# Mutating a minibinder against a molluscan carbonic anhydrase

A phenylalanine on one of the target's helices is the most distinctive residue of this site, offering an aromatic face among valine, leucine and threonine side chains. The target is a carbonic anhydrase from a mollusc, and the binder is a 74-residue helical miniprotein. Every statement about binding here derives from a predicted score for a modelled structure, with nothing measured.

Target sequence: MAKRKARSNENGGRDPKSRRGVVSPEEIKPKTTDMHWGYDKENGPQTWGHHYPEANGPRQSPIDIDPSSAKFDVILANNPLVINYQTEHNLNVENNGHSYKADIKEESTISGGPLGSSKYKLVQFHFHWGRDDKCGSEHTLKGKMYPGELHLVHYNAEKYKSFTEAVTQPDGLAVIGVFLKVGTIDHEGFKVLSDNASKVKCKAFKTETGLDLNPNNLLPENVTNYWTYEGSLTTPPCCESVQWIVLKDPISVSPEQIRALRNLCCDENGSKRIIENFRPPLPLGERELRSSFQL

Starting binder sequence: GDSESDAGLSPEEKRILRRVIAYFGPQIEEALEEDNPDLVRKFRNGELTDEEEDEFIYAVSQLLAEMEDISSFF

In silico complex, binder last:
């Protein structure tokens, strides 16, 4: 018999281990399938804070990036990102019901910029998109949405032994965000992803692509120009653990390539598409937005 | 470890898993529901005994090992 602990909490901010028992039917909220978070009206971003209290926190992501209010930081310009990505052999891809992701097996790392000398290890990358080319990115640029956004997720391997340890720590993660725009020509590095998306149409499907990918091939030529701020995961549990690095320059994919993402389904039976999976922007609040470059 | 922790988890591993459970609770419930319905029900209702809590933590450790890590949830 497997070990487990069950806790459902309709009140935010409660200690998950401190509450025992139920006193009356009026105080018992029925367990519902809307604990299953998503992007529909009933389980979408505006409801996430009901079960995931960090979603209501002060350092949430994404944000609207206003370049005119970003503070140029000469330290970032003088200490650029160092990206040491390795080729993934026989890349594995997965549909987890919310996004299309690739798991990283090789030791790929970043440091520099806002990370200082600390080494962060790449663990996965995934995508966000919209119903058409007018929406899809999570970060916005003075209100402009791109058709999509790539997230390369790293954990602080200098301080923490694993992603599991790091993911809830305020300095635990670094995520590189790359905007996707739609042009007329296939993106060469994206082909392994777009060609294999149909093999993982439904939730929980995984496949080996039989092909190699170096994640550098998903980056724009210029990786030195970016904005950075302290934020969160953009999906539940919305942990406030992320140093965001949002690259200024997008990559360009073909209409067929981004359509391959829009054909993915959020259920195990393929009855419902993930037509959009982006979280709307949250307030920057008291946080500083920095740029590595001058306008 | 293996002795008093019965599940082979060290005290530090249990502490990390308890923190993860606190943040990822609903996703963990969903992932464990099919194979562990009674344990998940007790977790959800705050009805786990101390022994059942250790059993739950062990089930979570097995889930994460099968998923390669918790990054699979997002």
């Amino acid at each position: 018999m497997a070990k487990r602990k069950a806790r459902s909490n309709e009140n935010g901010g409660r200690d998950p281990k401190s509450r025992r028992g139920v006193v009356s039917p009026e105080e018992i909220k029925p367990k519902t399938t809307d604990m299953h978070w998503g992007y529909d009206k009933e389980n979408g971003p505006q409801t996430w804070g009901h079960h995931y209290p960090e979603a209501n926190g002060p350092r949430q992501s994404p944000i609207d990036i206003d370049p005119s209010s970003a503070k140029f930081d000469v330290i970032l310009a003088n200490n650029p990102l160092v990206i040491n990505y390795q080729t993934e052999h026989n890349l594995n891809v997965e549909n987890n019901g919310h996004s299309y992701k690739a798991d990283i097996k090789e030791e790929s790392t970043i440091s520099g910029g806002p990370l200082g000398s600390s080494k962060y290890k790449l663990v996965q990358f995934h995508f966000h998109w919209g119903r058409d080319d007018k929406c899809g990115s999570e970060h916005t640029l003075k209100g402009k949405m791109y058709p999509g956004e790539l997230h390369l997720v790293h954990y602080n391997a200098e301080k923490y032994k694993s992603f599991t340890e790091a993911v809830t720590q305020p300095d635990g993660l670094a995520v590189i965000g790359v905007f996707l725009k739609v042009g007329t020509i296939d993106h060469e590095g994206f082909k392994v992803l777009s060609d294999n998306a149909s093999k993982v149409k439904c939730k929980a499907f995984k496949t080996e692509t039989g092909l190699d990918l170096n994640p550098n091939n998903l980056l724009p030529e210029n990786v030195t120009n970016y904005w950075t701020y302290e934020g969160s995961l953009t999906t539940p549990p919305c942990c406030e653990s992320v140093q965001w690095i949002v690259l200024k320059d997008p990559i360009s994919v073909s209409p067929e390539q981004i359509r391959a993402l829009r054909n993915l389904c959020c259920d195990e039976n393929g009855s419902k598409r993930i037509i959009e999976n982006f979280r709307p922007p949250l307030p920057l609040g008291e946080r500083e937005l920095r740029s590595s470059f001058q306008l | 470890g293996d002795s008093e922790s019965d599940a082979g988890l060290s005290p530090e591993e249990k502490r990390i898993l308890r923190r993860v459970i606190a943040y990822f609770g609903p996703q963990i419930e969903e992932a464990l529901e099919e194979d562990n319905p009674d344990l998940v029900r007790k977790f959800r209702n705050g009805e786990l005994t101390d022994e059942e809590e250790d059993e739950f933590i062990y089930a979570v450790s097995q889930l994460l090992a099968e998923m390669e890590d918790i990054s699979s949830f997002f």

In the starting model, the binder's C-terminal loop gathers Asp69, Ile70, Ser71 and Phe74 around that phenylalanine, Phe163. The binder's first helix lays Ile16 and Val20 against target Thr164, sets Phe24 against Val167 and Pro237, and continues towards target Tyr52 and His36. Each variant is built on the best design so far and compared with it.

## Ala7Gly and Val40Ile

Ala7Gly with Val40Ile leaves computed binding about the same. Neither binder position, in the N-terminal loop and second helix respectively, holds a lasting contact with the target before or after mutation. The starting design is retained.

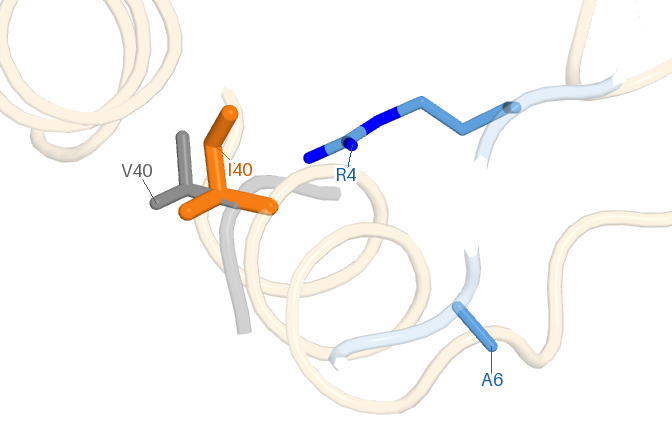
Binder Val40Ile with target Arg4 and Ala6, showing the old side chain in gray, the new one in orange and target residues in blue. In every panel, a dashed line is a polar contact in that particular model; some don't hold up in repeat predictions, and the text doesn't count them.

## Gln27Met and Phe56Arg

The variant carrying Gln27Met and Phe56Arg scores roughly level with the start. In the first helix, Gln27 lies against target Tyr52 and hydrogen-bonds to it and to the backbone of Pro236. Methionine gives up those bonds but rests against Tyr52, Pro236 and Pro237, so nonpolar contact may compensate. Position 56, in the third helix, engages the target in neither form. Neither mutation is kept.

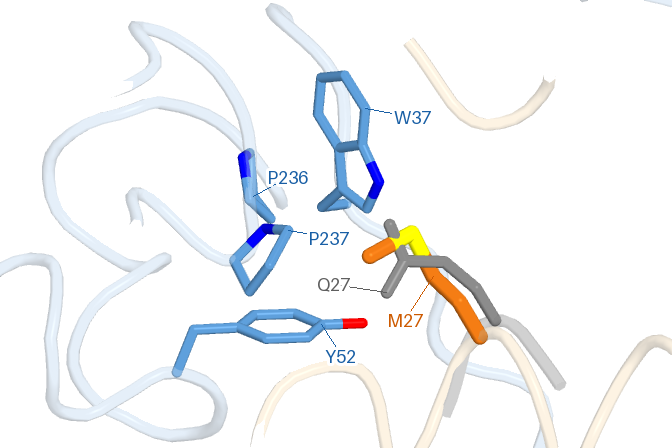
Binder Gln27Met with target Trp37, Tyr52, Pro236 and Pro237.

## Asp6Ala and Glu52Arg

Predicted affinity is essentially unchanged by Asp6Ala and Glu52Arg. They make the binder less negative, but at loop and third-helix positions with no consistent target contact, and both are set aside.

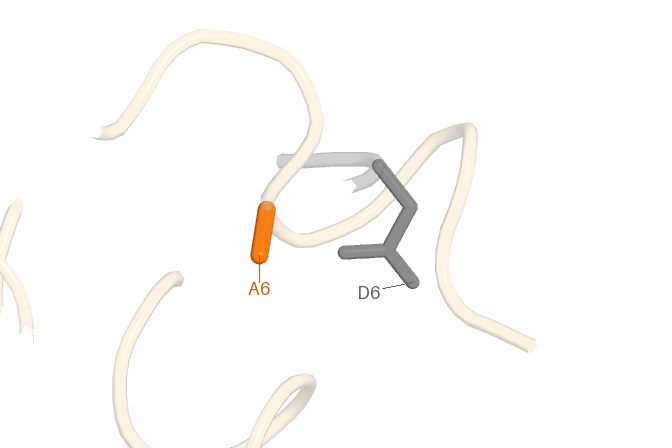
Binder Asp6Ala, with the old binder laid onto the new pose and no target residue near enough to draw.

## Phe74Ile

With Phe74Ile, computed binding goes up. The binder's terminal phenylalanine touches target Phe163, Val167 and Leu233, and its backbone hydrogen-bonds to Gln124. Isoleucine, in a shifted pose, retains only Phe163 and Leu233. The contacts alone do not explain the gain, although a smaller, branched side chain may fit this hydrophobic patch more comfortably. Ile74 is carried forward.

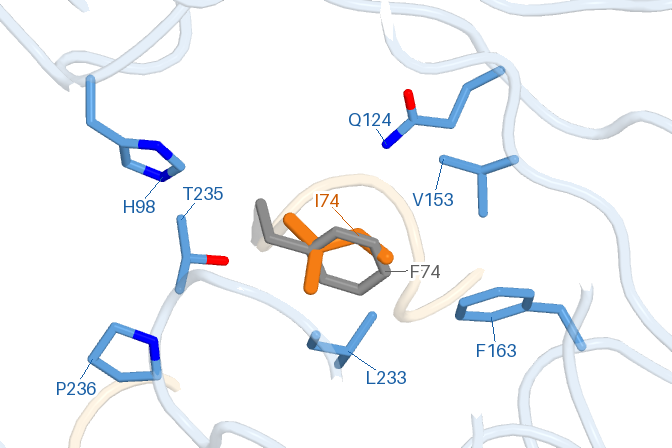
Binder Phe74Ile with target residues including Gln124, Phe163 and Leu233.

## Tyr23Met and Ser71Arg

Combining Tyr23Met with Ser71Arg is predicted to be severely damaging. In the first helix, methionine stays against target Glu54, Thr168 and Cys239 but loses tyrosine's hydrogen bond to Glu54 and its contact with Pro237. In the loop, Arg71 still touches Phe163, while a backbone bond to Gln124 gives way to bonds with target Lys101 and Val123. Binder Val20 also leaves Thr164. The long arginine may displace the loop, but either mutation could be responsible, and both are dropped.

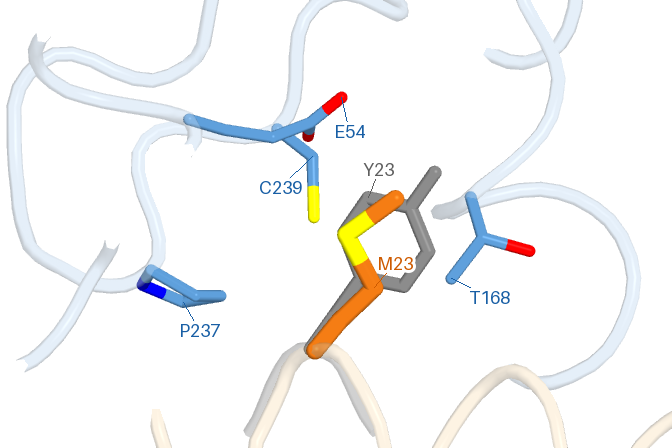
Binder Tyr23Met with target Glu54, Thr168, Pro237 and Cys239.

## Gly46Gln

Gly46Gln is predicted to be tolerated, without benefit. Neither glycine nor glutamine at this binder loop position settles against the target, and glycine stays.

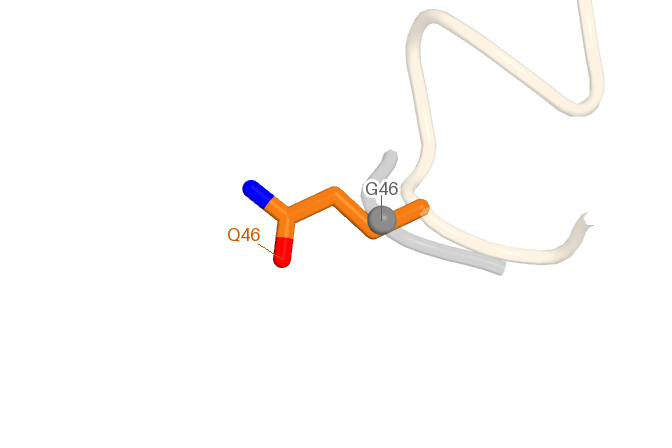
Binder Gly46Gln, with no target residue close enough to draw.

## Glu30Met and Ser71Tyr

Glu30Met with Ser71Tyr scores far below the best design so far. Beforehand, Glu30 in the first helix hydrogen-bonds to target His36, while Ser71 sits against Phe163 and bonds through its backbone to Gln124. The variant cannot be placed reliably, so its contacts are unknown. Loss of the histidine's polar partner and crowding beside Phe163 are both plausible causes. The pair is discarded.

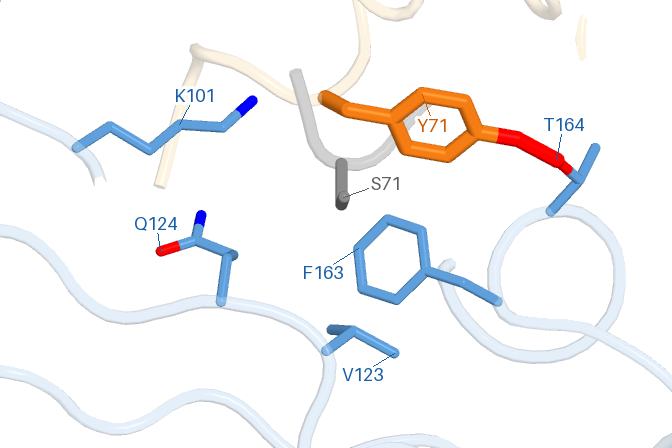
Binder Ser71Tyr with target Lys101, Val123, Gln124, Phe163 and Thr164.

## Ser72Ala and Ile74Phe

Predicted affinity is much lower with Ser72Ala and Ile74Phe. Binder residue 72 only grazes target Asn96 and Lys101 in either form. The restored phenylalanine adds Val167 to its Phe163 and Leu233 contacts, while binder Tyr23 loses Pro237. The earlier single mutation suggests that phenylalanine contributes to the decline, though it may not explain its full size. Neither change is adopted.

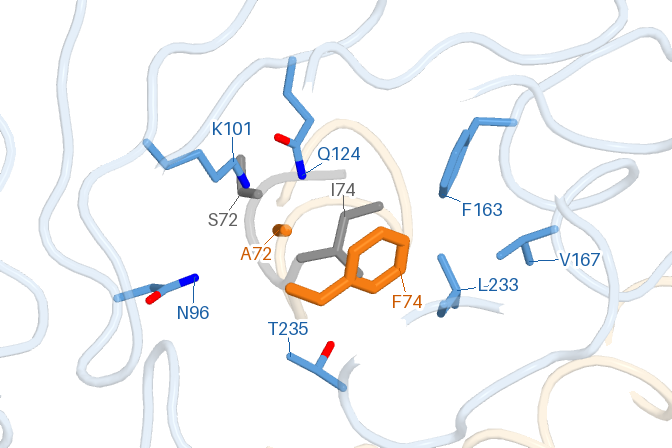
Binder Ile74Phe and Ser72Ala with target residues including Asn96, Lys101, Phe163, Val167 and Leu233.

## Leu64Ile and Ser71Arg

The Leu64Ile and Ser71Arg variant is far inferior by the score. Leu64, in the third helix, only brushes target Thr164, whereas Ser71 lies against Phe163; after mutation, no dependable pose emerges. Every variant with a large residue at position 71 has fared badly, which suggests limited room there, although each carries a second mutation. Leu64 and Ser71 remain.

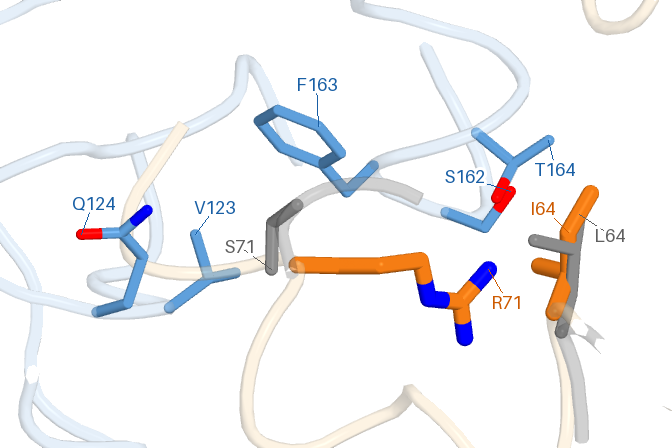
Binder Ser71Arg and Leu64Ile laid onto the earlier design's pose, with target residues including Gln124, Phe163 and Thr164.

## Ser72Asp

Ser72Asp makes little difference to computed binding. Where serine hardly reaches the target, aspartate forms a salt bridge with Lys101 and a backbone hydrogen bond to Asn96. It also approaches the target's acidic Glu94 and Asp103, whose repulsion may cancel the attraction. Serine is retained.

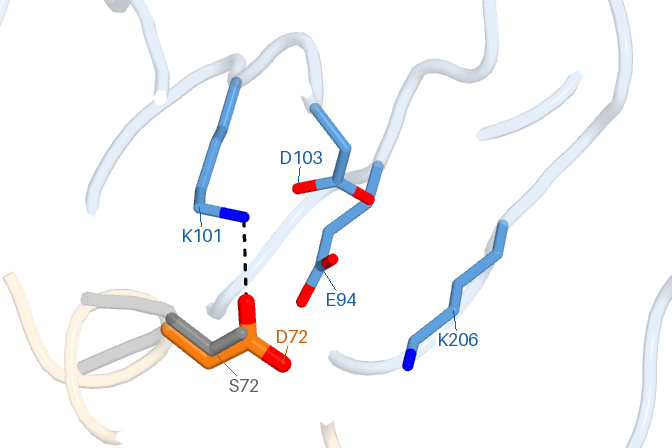
Binder Ser72Asp with target Glu94, Lys101, Asp103 and Lys206.

## Tyr23Ala and Gln27Met

Together, Tyr23Ala and Gln27Met score above the best design so far. Alanine surrenders tyrosine's contacts with target Glu54, Thr168 and Cys239, keeping only Pro237. Met27 again exchanges hydrogen bonds for nonpolar contact with Tyr52, Pro236 and Pro237, and the backbone bond of binder Ser71 moves from Gln124 to Lys101.

Removing the bulky ring may let the helix settle in a way that suits methionine. Gln27Met brought no gain in its earlier pairing, but Tyr23Ala has not been tested alone, so the credit belongs to the pair. Both are carried forward.

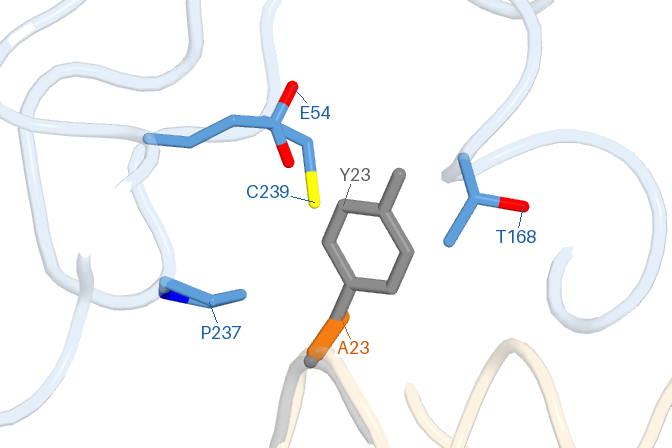
Binder Tyr23Ala with target Glu54, Thr168, Pro237 and Cys239.

## Pro26Ala and Glu29Tyr

Computed binding goes down with Pro26Ala and Glu29Tyr. In the first helix, Pro26 rests on target Met35 and Tyr52, and Glu29 also meets Met35. Their replacements merely skim target Glu10 and, for alanine, Tyr52. Looser packing at this end of the helix may account for the loss, and the pair is rejected.

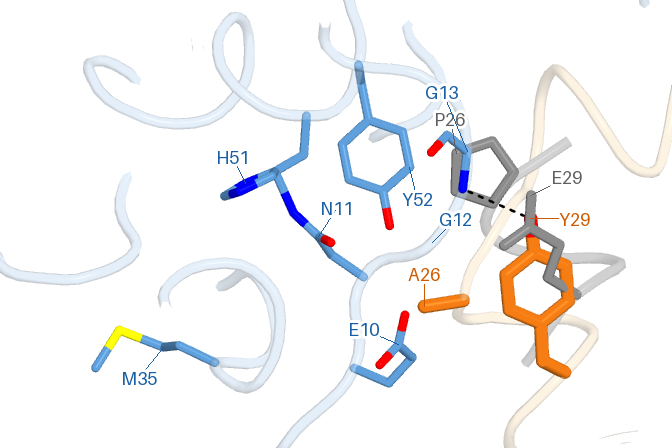
Binder Pro26Ala and Glu29Tyr with target residues including Glu10, Met35 and Tyr52.

## Ile70Val

Ile70Val scores on a par with the best design so far. The shorter loop residue preserves contact with target Phe163 and Thr164 and adds a backbone hydrogen bond to Thr164, while binder Ala23 and Met27 slip away from Pro237. Either branched hydrophobic side chain appears adequate, and Ile70 stays.

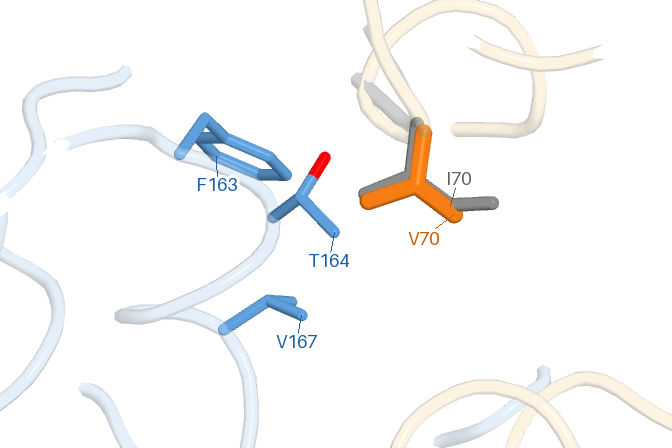
Binder Ile70Val with target Phe163, Thr164 and Val167.

## Ala7Tyr and Ser72Ala

With Ala7Tyr and Ser72Ala, predicted affinity is higher. Binder residue 7 has no persistent target contact in either form. Ser72 by now makes a backbone hydrogen bond to target Lys101, which alanine reduces to a glancing touch, and Ala23 and Met27 lose Pro237 as the pose shifts. These contacts do not explain the improvement, and neither mutation is isolated. Both are kept.

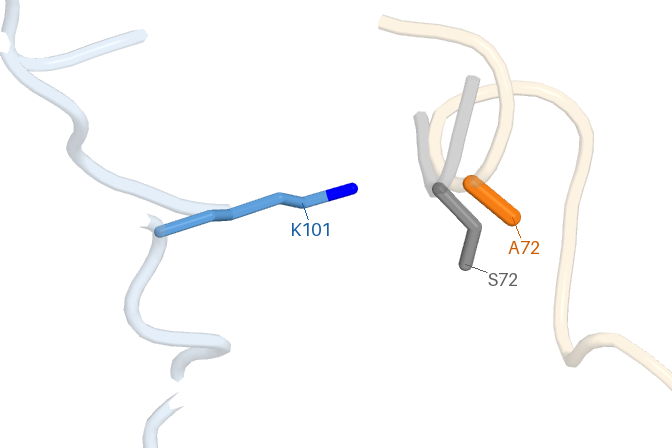
Binder Ser72Ala with target Lys101.

## The resulting design and the target's preferences

The best design overall carries Ala7Tyr, Tyr23Ala, Gln27Met, Ser72Ala and Phe74Ile. It is far superior to the start by the score, and its interface is predicted with confidence.

Final binder sequence: GDSESDYGLSPEEKRILRRVIAAFGPMIEEALEEDNPDLVRKFRNGELTDEEEDEFIYAVSQLLAEMEDISAFI

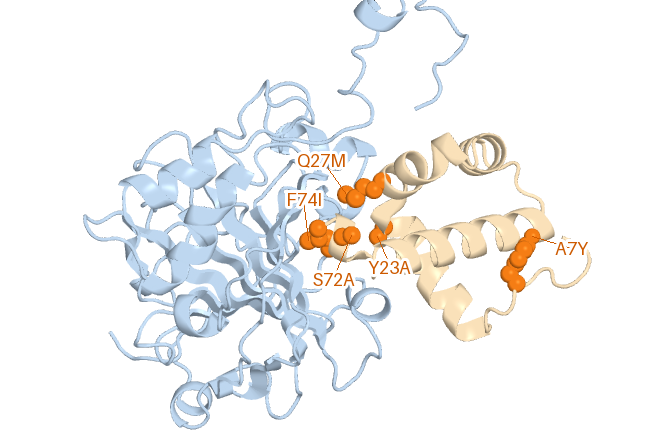
The whole final complex, with the target in pale blue, the binder in pale orange and side chains that differ from the start as orange spheres.

The predictions favor a binder loop that surrounds target Phe163 with compact side chains: isoleucine or valine at 70, serine at 71, and isoleucine rather than phenylalanine at 74, which also reaches Leu233. In the final model, this loop's backbone supplies hydrogen bonds to target Asn96, Lys101 and Thr164.

Along the first helix, the favored design keeps hydrophobic Ile16, Val20 and Phe24 against the target surface formed by Thr164, Val167 and Pro237, although these binder positions are never varied. It pairs a small residue at 23 with methionine at 27, places Pro26 against target Tyr52, and retains Glu30 as a polar partner for His36. On the evidence of paired mutations, the predictions argue against bulky residues at 71 and against replacing Pro26 and Glu29 in ways that loosen packing on target Met35 and Tyr52.